# Reshaping an antibody interface with a GntR family regulator

The starting design was an antibody Fv modelled against a GntR family transcriptional regulator from a Bacillota bacterium. Its heavy chain (HC) lay along a target helix, and its light chain (LC) covered a neighbouring strand and loop. Every structure and change in binding described here was computed rather than measured.

Target: MDIVLSSKSPLPIYKQIEECIKSDILSRKLKGDEPLPSIRQLASSLKISVITIKNAYEELEKDGFIYSCPGKGFYVCFFTEAQLRLYKKAIVKQTIENQMSYLRPMGISEEEIKDVFKNVK

Starting design: VH: QVQLVESGGGVVQPGRSLRLSCASSGFTFKIDAIHWVRQPPGKGLEWVAFIIYAADDKYYSDSVKGRFTISRDNSKNTVYLQMNSLRAEDTALYYCAREPAEIIFLGYLAYWGQGTLVTVSS VL: EIVLTQSPSSLSASVQDRVTITCRASQVIDSQVAWFQQKPGKAPKLLIYASLVLYSGVPSRFRGSGSGTDFTLTISSLQPEDFATYYCQQYYSLLTTFGGGTKVDIK

This is the structural model for those sequences.
């Protein structure tokens, strides 16, 4: 598990941790039913507060990426290739819709947006 | 807490249509998977369909494919089941159900409504 | 379609009995099995997911086991509130399915 934190990122530290773990799960670097470090272990390793790690793990659990076993810790949820593909598709669709909602009030036409997408590399 | 409330059940003749609604309260849907599961009186559970809310992706059991359509309305935070060409074997209590996760799809159903009864009879 | 066969279809038991219910899948589904409890007139209640993980708030007398095709729900000491119908669900496929149910009646 590779967590890289940046003081220059606009994201809060707990959000950066969440995104790093999420990325490792989606790329299968972290496999289903694999144990995560304890909150205390990860806090010590990254030299940040226990509360920050707890918040990141709670968000990951709420979002369905990890689960907890009482007295045993946190684990990566198991996903089939079909489930991961559906999630990635949903994220792409939501991201595009969010950008469209931002762009529409600016008076940018759908034709202009389509032209830009043709040239995205 | 997530609450799911089904509505729109009733008595209809074979070949007719009916639309069920599932309202969700407690927060705004993001990338949620919402399912319909039915239970004929005195019988077991049968999965019907699910929708991935944000992606508008839809999946159906073979028993309803081509006759039923699941859909959503973002402005009302509501999922629908349009049931066309109804048959006697579609008689059941229809549950709306949701997975425990708010974003990713786990496949198992943690939150259930109380159901709405659909009776298809002559 | 993945068919789940539950066994037995019904059973009678006394309070404090150990009860075992099985669910057999028509193909390998790894550990992608959930167990539900349903009382008459009520919606199903999630007990176990991932074959063996207790859902939040579920008593520890409920235990799941199995992987591959054969799965078991065990109630170690049956309580009066445990008389209900139990269902397994496979969520290995996006086209999820339920078992036929096992009714646990008071003897």
């Amino acid at each position: 598990m590779d967590i890289v934190l940046s003081s220059k990122s606009p994201l809060p530290i707990y959000k950066q941790i969440e995104e790093c773990i999420k990325s490792d799960i989606l790329s299968r670097k972290l496999k289903g039913d694999e144990p995560l470090p304890s909150i205390r272990q990860l806090a010590s390793s990254l030299k940040i507060s226990v509360i920050t790690i707890k918040n990141a793990y709670e968000e990951l659990e709420k979002d369905g990426f990890i689960y907890s076993c009482p007295g045993k810790g946190f684990y990566v949820c198991f996903f089939t290739e079909a489930q991961l593909r559906l999630y990635k598709k949903a994220i792409v669709k939501q991201t595009i819709e969010n950008q469209m909602s931002y762009l529409r009030p600016m008076g940018i036409s759908e034709e202009e947006i389509k032209d830009v997408f043709k040239n995205v590399k | 807490q997530v609450q799911l409330v089904e509505s729109g059940g009733g008595v209809v003749q074979p070949g007719r249509s009916l639309r069920l609604s599932c309202a969700s309260s407690g927060f705004t849907f993001k990338i949620d998977a919402i399912h319909w599961v039915r239970q004929p009186p005195g019988k077991g559970l049968e999965w019907v369909a699910f929708i991935i809310y944000a992606a508008d992706d839809k999946y159906y059991s073979d028993s309803v494919k081509g006759r039923f359509t699941i859909s959503r309305d973002n402005s009302k935070n509501t999922v629908y089941l349009q049931m066309n060409s109804l048959r006697a074997e579609d008689t059941a209590l229809y549950y709306c159900a949701r997975e425990p996760a708010e974003i990713i799809f786990l496949g198992y159903l943690a939150y259930w409504g109380q159901g709405t009864l659909v009776t298809v009879s002559s | 379609e993945i068919v789940l066969t539950q066994s037995p279809s019904s059973l009678s038991a006394s309070v404090q009995d150990r009860v075992t219910i099985t669910c057999r899948a028509s193909q390998v589904i790894d550990s992608q099995v959930a167990w539900f409890q349903q009382k008459p007139g009520k919606a199903p209640k999630l007990l176990i997911y991932a074959s063996l993980v207790l859902y939040s708030g579920v008593p520890s007398r409920f235990r799941g086991s199995g992987s591959g095709t054969d799965f078991t729900l065990t109630i170690s000491s049956l309580q009066p509130e445990d008389f209900a119908t139990y269902y397994c669900q496979q969520y290995y496929s996006l086209l999820t399915t339920f078992g036929g149910g096992t009714k646990v009646d008071i003897k």

Numbering runs sequentially along each chain and follows no antibody scheme. Binder residues carry the prefix HC or LC, and unprefixed residues belong to the target.

CDR-H3 occupied the centre of the site, where HC I104 nestled among G64, F65, F79 and Y87, and HC F105 rested on L86, Y87 and A90. CDR-H2 followed the helix from L86 to K93, with HC D57 forming salt bridges to K89 and K93. The light chain leaned on the rings of Y67 and F78. Each round applied replacements to the template, meaning the best design up to that point.

## Round 1: HC A55T

HC A55, in CDR-H2, touched A90 and made a backbone hydrogen bond to K93. Replacing it with threonine brought a predicted gain, and the variant became the template.

HC T55 reached both K89 and A90. The hydrogen bond to K93 passed to HC A54 and LC Q32 gained one to Q83, although K93 lost its salt bridge and came near HC R72. A slightly larger side chain probably fitted the helix surface more closely.

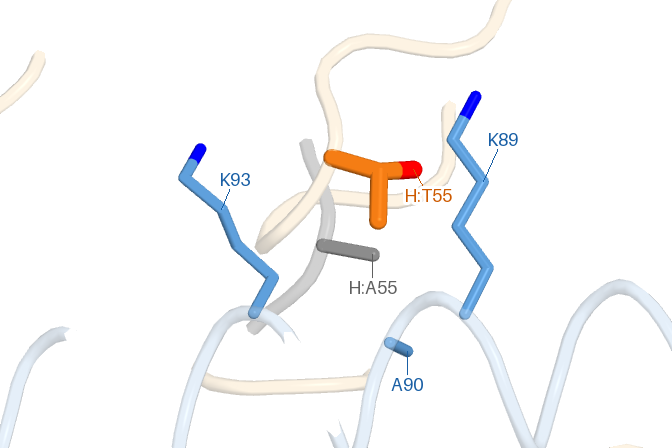
HC A55T is shown with the old side chain in gray, the new one in orange, and target K89, A90 and K93 in blue. Each close-up shows one of several predicted models, with close polar atoms joined by dashes; the discussion ignores those that don't recur across predictions.

## Round 2: LC D30M

LC D30, which lay against F78 from CDR-L1, became methionine. The variant scored about level with the template and was set aside.

Methionine also lay against F78, and HC D57 picked up a contact with L86. Extra hydrophobicity here apparently offered little.

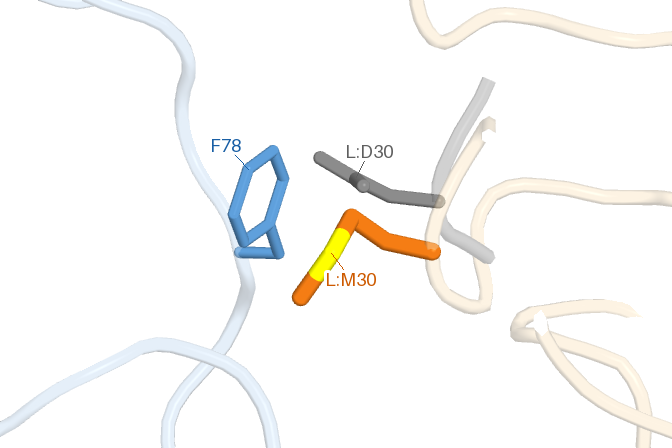
LC D30M is shown beside target F78.

## Round 3: HC T55V/F105N

Valine replaced HC T55, which touched K89 and A90, and asparagine replaced HC F105, which covered L86 and Y87. The predicted loss was large, and the template stood.

The antibody could no longer be placed reliably, so no new contacts could be read. Putting a small polar amide on a hydrophobic helix face was a plausible cause, but its effect could not be separated from the loss of the threonine hydroxyl.

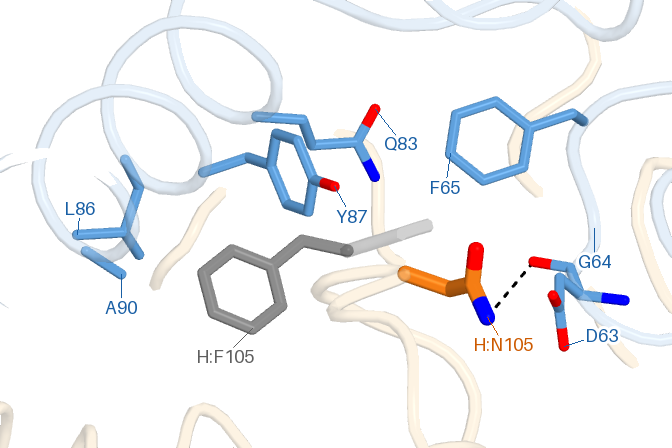
HC F105N is shown with nearby target residues, including L86, Y87 and A90.

## Round 4: HC I104E

HC I104 sat among G64, F65, F79 and Y87, its backbone hydrogen-bonded to that of D63. With glutamate in its place, the design scored far below the template and was dropped.

The prediction gave no trustworthy arrangement of the complex. Burying a carboxylate among aromatic rings strips away its water with little compensation, which probably made it a poor occupant of this pocket.

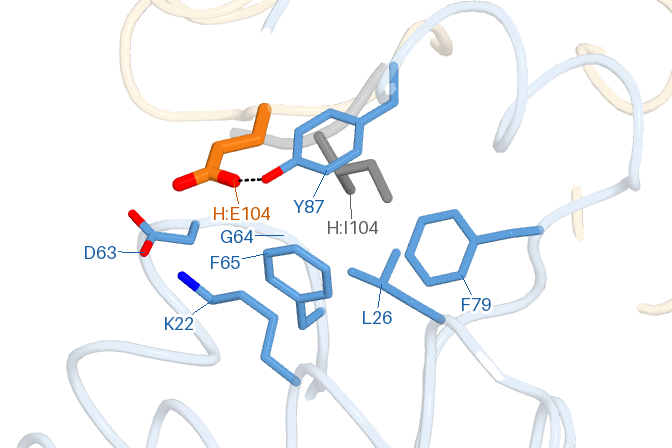
HC I104E is shown among target residues including D63, G64, F65, F79 and Y87.

## Round 5: HC E102R/I104M and LC D30Q

In the template, HC E102 lay close to the like charge of D63, HC I104 filled the aromatic pocket, and LC D30 touched F78. They became arginine, methionine and glutamine, respectively. The modelled interface improved, and all three replacements were carried forward.

HC R102 formed salt bridges with E59 and D63, lay along K62 and D63, and joined its backbone to that of K62 by a hydrogen bond. HC M104 and LC Q30 kept their predecessors' contacts, while LC Q32 lost its bond to Q83. Turning repulsion into attraction was the likeliest explanation, though the arginine was not tested alone.

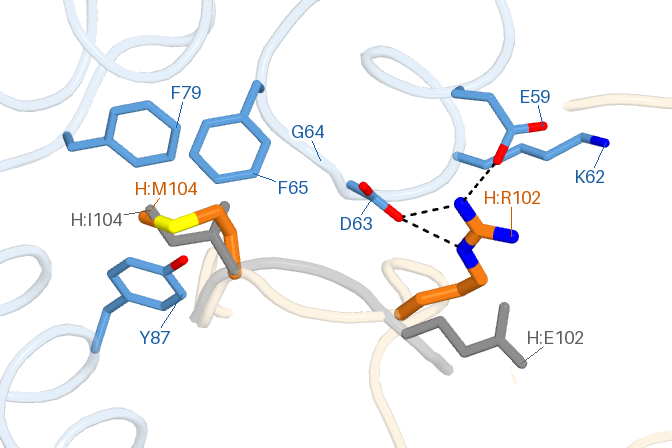
HC E102R/I104M is shown with target E59, K62, D63, G64, F65, F79 and Y87.

## Round 6: LC S31G/Q32L

LC S31 hydrogen-bonded to D33, while LC Q32 touched F78 and bonded to its backbone. Changing them to glycine and leucine left predicted binding essentially unchanged, and the template was retained.

Both hydrogen bonds disappeared, as did the contact of LC Y92 with F78. Leucine still met F78, and HC I31 reached Q94. Nonpolar packing may have offset the lost bonds.

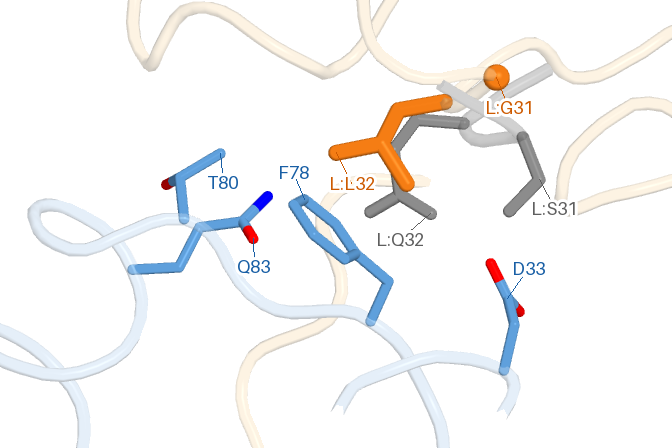
LC S31G/Q32L is shown with target D33, F78, T80 and Q83.

## Round 7: HC R102N/M104Y

Asparagine replaced HC R102, the partner of E59 and D63, and tyrosine replaced HC M104 in the aromatic pocket. The pair produced a predicted loss and was not kept.

HC N102 only grazed D63 and Y87. HC Y104 lay away from F65 and F79, against L86, Y87 and A90, and hydrogen-bonded to the L86 backbone. Tyrosine may have been too bulky for the pocket, but the missing salt bridges could also have accounted for the result.

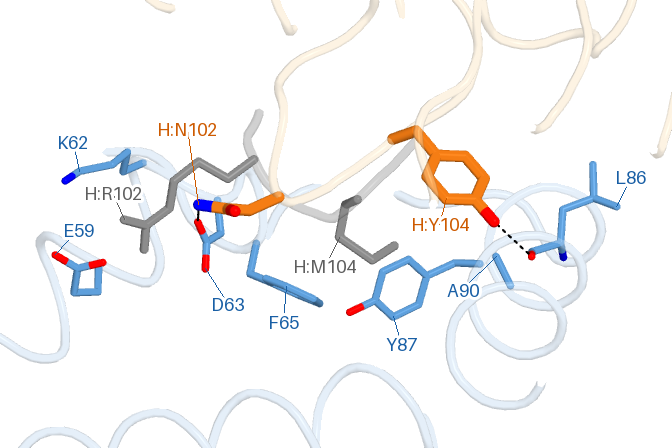
HC R102N/M104Y is shown with target residues including E59, D63, F65, L86 and Y87.

## Round 8: LC Y91L

LC Y91, in CDR-L3, engaged the target through a backbone hydrogen bond to Q83. When it became leucine, the modelled interface deteriorated, so tyrosine stayed.

That bond survived, yet HC R102 lost its backbone bond to K62, HC I103 its contact with Y87, and HC M104 its contact with G64. The pattern suggested that the tyrosine ring helped to position CDR-H3.

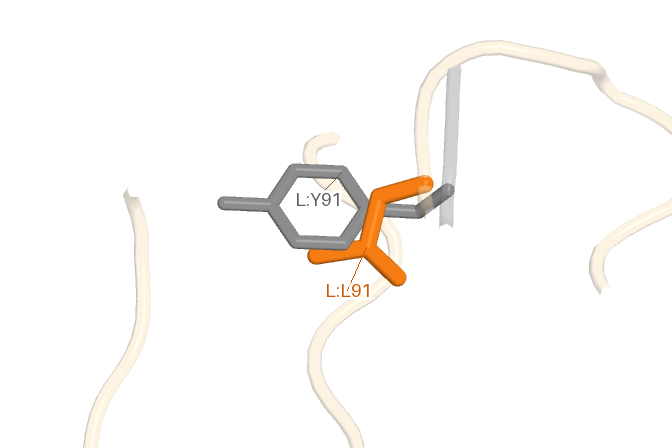
LC Y91L is shown with no target residue near enough to be drawn.

## Round 9: LC Q32I

Isoleucine was substituted for LC Q32, which both touched F78 and hydrogen-bonded to its backbone. This design scored below the template and was discarded.

Isoleucine kept the packing but lacked a polar group for the bond, and HC I31 shifted from I91 to Q94. The lost bond may have mattered, although round 6 had given it up without a net cost. The different branching of leucine, or the accompanying glycine, might explain the contrast.

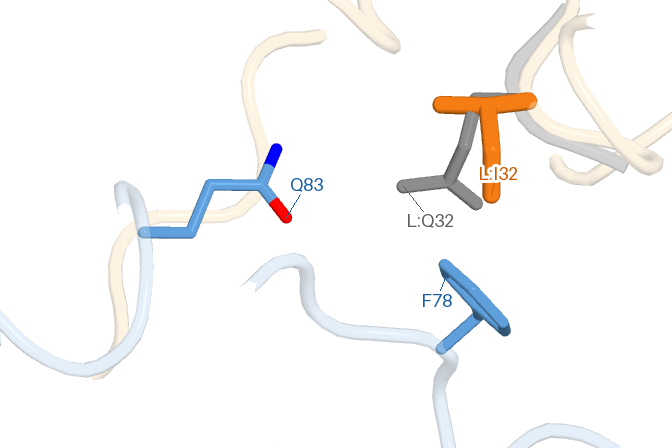
LC Q32I is shown beside target F78 and Q83.

## Round 10: HC K30A/D57W

HC K30, which only brushed Q94, became alanine, and HC D57, salt-bridged to K89, became tryptophan. A predicted loss followed, leaving the template in place.

Alanine made no lasting contact. Tryptophan spread over L86, K89, A90 and K93, while HC T55 exchanged K89 for K93. The broader coverage perhaps failed to repay the lost charge pair, though removing the lysine could also have contributed.

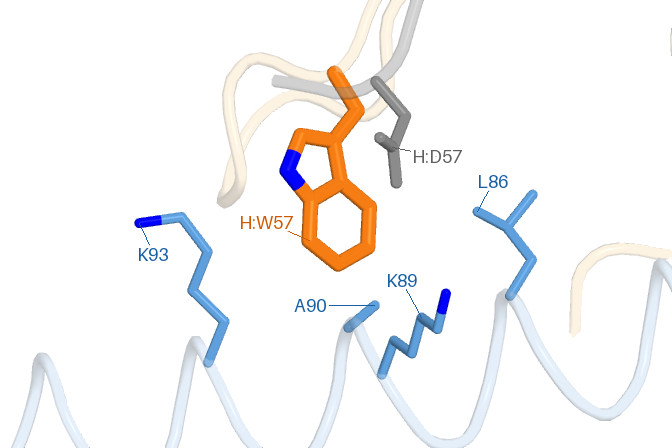
HC D57W is shown with target L86, K89, A90 and K93.

## Round 11: HC F105M

HC F105 rested on L86, Y87 and A90. Methionine at this position gave neither a clear predicted gain nor a loss, and phenylalanine was retained.

Methionine held L86 and Y87 but not A90, and HC I31 again moved from I91 to Q94. Together with round 3, this suggested that hydrophobic character mattered more here than an aromatic ring.

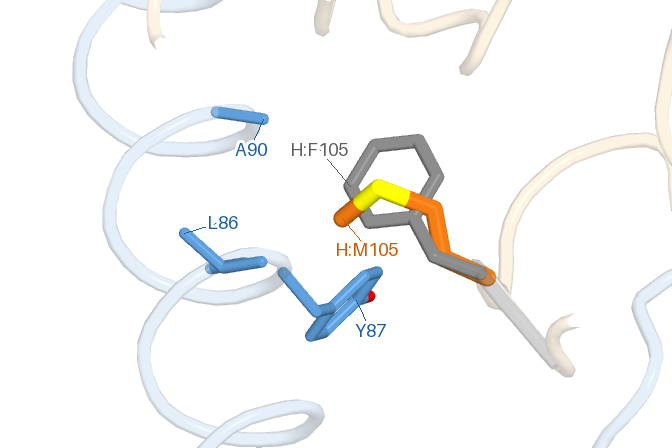
HC F105M is shown against target L86, Y87 and A90.

## Round 12: LC V53A

LC V53, in CDR-L2, touched Y67 on a target strand. Trimmed to alanine, it gave a design that scored above the template and succeeded it.

Alanine still touched Y67, and LC Y49 and LC A50 now did so too, although HC L106 lost contact with F79. The smaller side chain probably let its neighbours settle closer to the target ring.

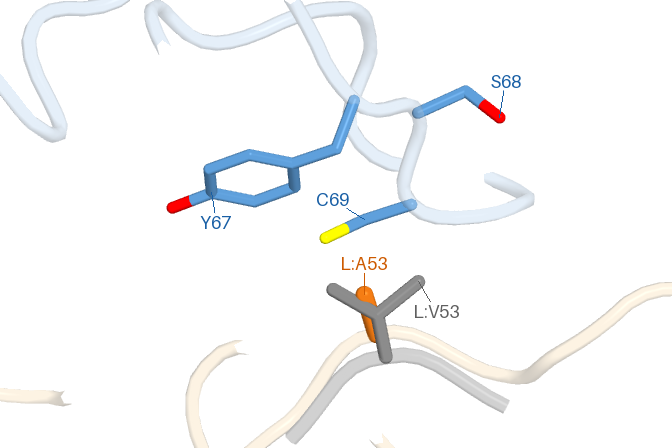
LC V53A is shown with target Y67, S68 and C69.

## Round 13: HC D57Y and LC Y49W/L94I

HC D57 paired with K89, the framework residue LC Y49 touched Y67, and LC L94 met A82 and L86. They became tyrosine, tryptophan and isoleucine, respectively. The modelled interface deteriorated, and none was adopted.

HC Y57 lay on L86 and K89 without a salt bridge, LC W49 added C77, and LC I94 kept the same partners. HC I103 and HC M104 lost their backbone bonds to D63. Either the missing charge pair, as in round 10, or a disturbed CDR-H3 could have been responsible.

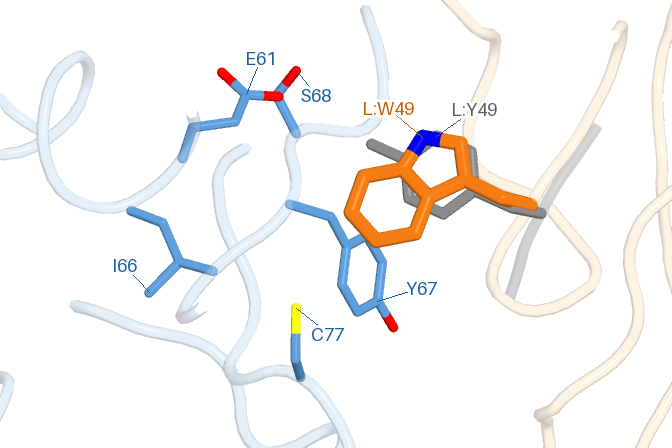
LC Y49W is shown with target E61, I66, Y67, S68 and C77.

## Round 14: HC A54V/E99S

Valine replaced HC A54, which offered only a backbone hydrogen bond to K93, and serine replaced HC E99, which had no persistent target contact. The result was a predicted gain, and both entered the template.

HC V54 kept the bond and added packing against A90, K93 and Q94. HC S99 remained out of contact, but CDR-H3 rearranged, with HC I103 moving from Y87 to I91 and HC L106 taking over L86 from HC F105. Valine may have filled spare room along the helix, and serine may have acted through loop shape. Their contributions were not separated.

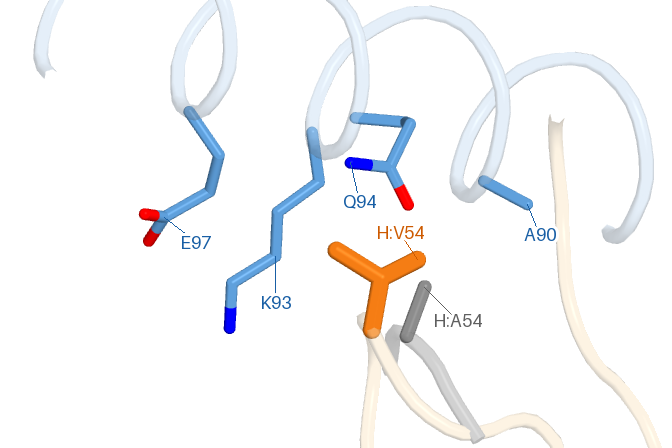
HC A54V is shown with target A90, K93, Q94 and E97.

## Round 15: HC T55I/R102A and LC S31N

HC T55 touched K89, A90 and K93, HC R102 bridged E59 and D63, and LC S31 bonded to D33. With isoleucine, alanine and asparagine in their respective places, the design scored far below the template and was rejected.

HC I55 lost A90, whereas LC N31 preserved the bond to D33. HC A102 merely skimmed Y87, and the backbone bonds from HC I103 and HC M104 to D63 vanished along with the salt bridges. Removing the arginine seemed the main cause, consistent with round 7, but neither round isolated it.

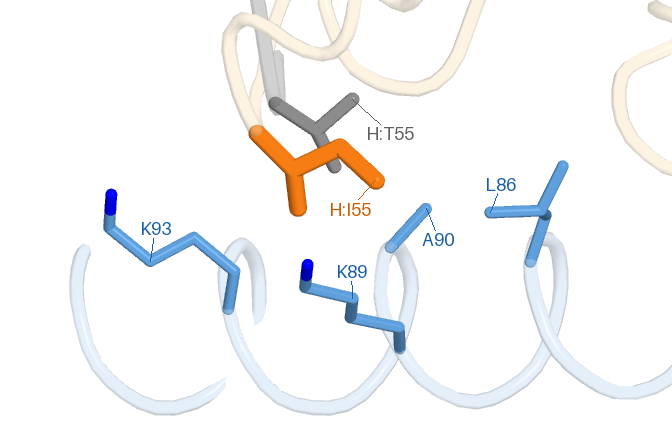
HC T55I is shown with target L86, K89, A90 and K93.

## Round 16: HC I103L

HC I103 touched D63, F65 and I91 and shared a backbone hydrogen bond with D63. Its isomer leucine scored about the same, so the template did not change.

Leucine preserved everything except the contact with I91. The exact branching of this side chain appeared to matter little.

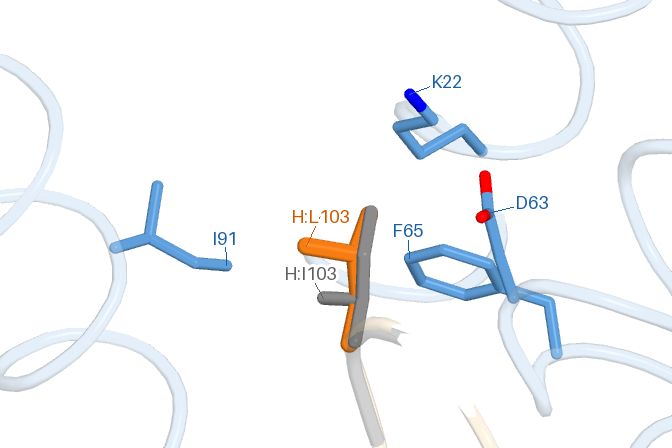
HC I103L is shown with target K22, D63, F65 and I91.

## Round 17: HC L106H and LC S31I

HC L106 lay against Q83, L86 and Y87, with a backbone hydrogen bond to Y87, and LC S31 bonded to D33. Replacing them with histidine and isoleucine caused a large predicted loss, and both were abandoned.

Histidine made only a hydrogen bond to Q83, and isoleucine touched D33 without bonding to it. HC F105 regained L86, while LC A53 left Y67. Because round 6 had tolerated losing the D33 bond, the lost leucine packing was the stronger suspect, although a nonpolar group against D33 may have added to the cost.

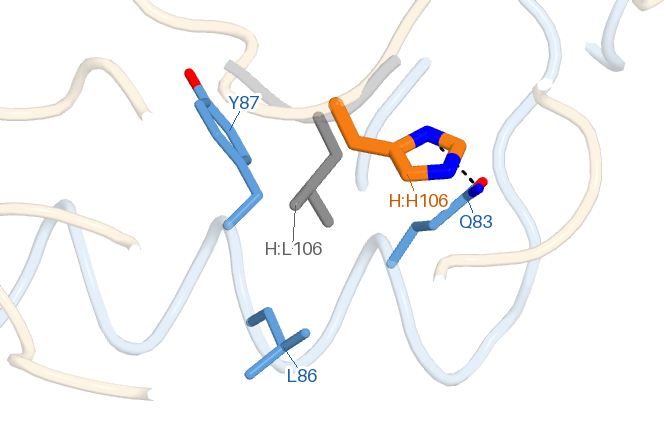
HC L106H is shown with target Q83, L86 and Y87.

## The final design: HC A54V/A55T/E99S/E102R/I104M and LC D30Q/V53A

The template from round 14 was the best design overall. It scored far above the starting design, and its interface was predicted with confidence.

Final design: VH: QVQLVESGGGVVQPGRSLRLSCASSGFTFKIDAIHWVRQPPGKGLEWVAFIIYVTDDKYYSDSVKGRFTISRDNSKNTVYLQMNSLRAEDTALYYCARSPARIMFLGYLAYWGQGTLVTVSS VL: EIVLTQSPSSLSASVQDRVTITCRASQVIQSQVAWFQQKPGKAPKLLIYASLALYSGVPSRFRGSGSGTDFTLTISSLQPEDFATYYCQQYYSLLTTFGGGTKVDIK

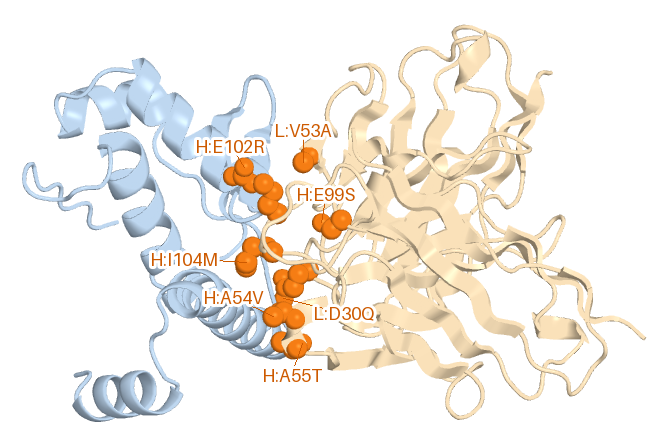
The whole final complex is shown with the target in pale blue, the binder in pale orange, and side chains that differ from the start as orange spheres.

## What the predictions favored

CDR-H3 carried the core of the interface. The predictions favored arginine at HC 102, facing E59 and D63, followed by hydrophobic residues: isoleucine or leucine at HC 103, methionine or isoleucine in the aromatic pocket at HC 104, phenylalanine or methionine at HC 105, and leucine at HC 106. The best design also had backbone bonds from this loop to K62 and D63, with tyrosine at LC 91 as a likely support.

Along the helix, the preferred designs combined modest branched side chains, valine at HC 54 and threonine at HC 55, with aspartate at HC 57 to pair with K89. On the light chain, they had a small residue at LC 53 beside Y67 and glutamine at LC 32 against F78.

The clearest thing to avoid was a negative charge at HC 104. Predicted binding also fell with leucine at LC 91 or isoleucine at LC 32, and in combinations that removed the HC 102 arginine, put polar residues at HC 105 or HC 106, or exchanged the HC 57 aspartate for a large aromatic ring.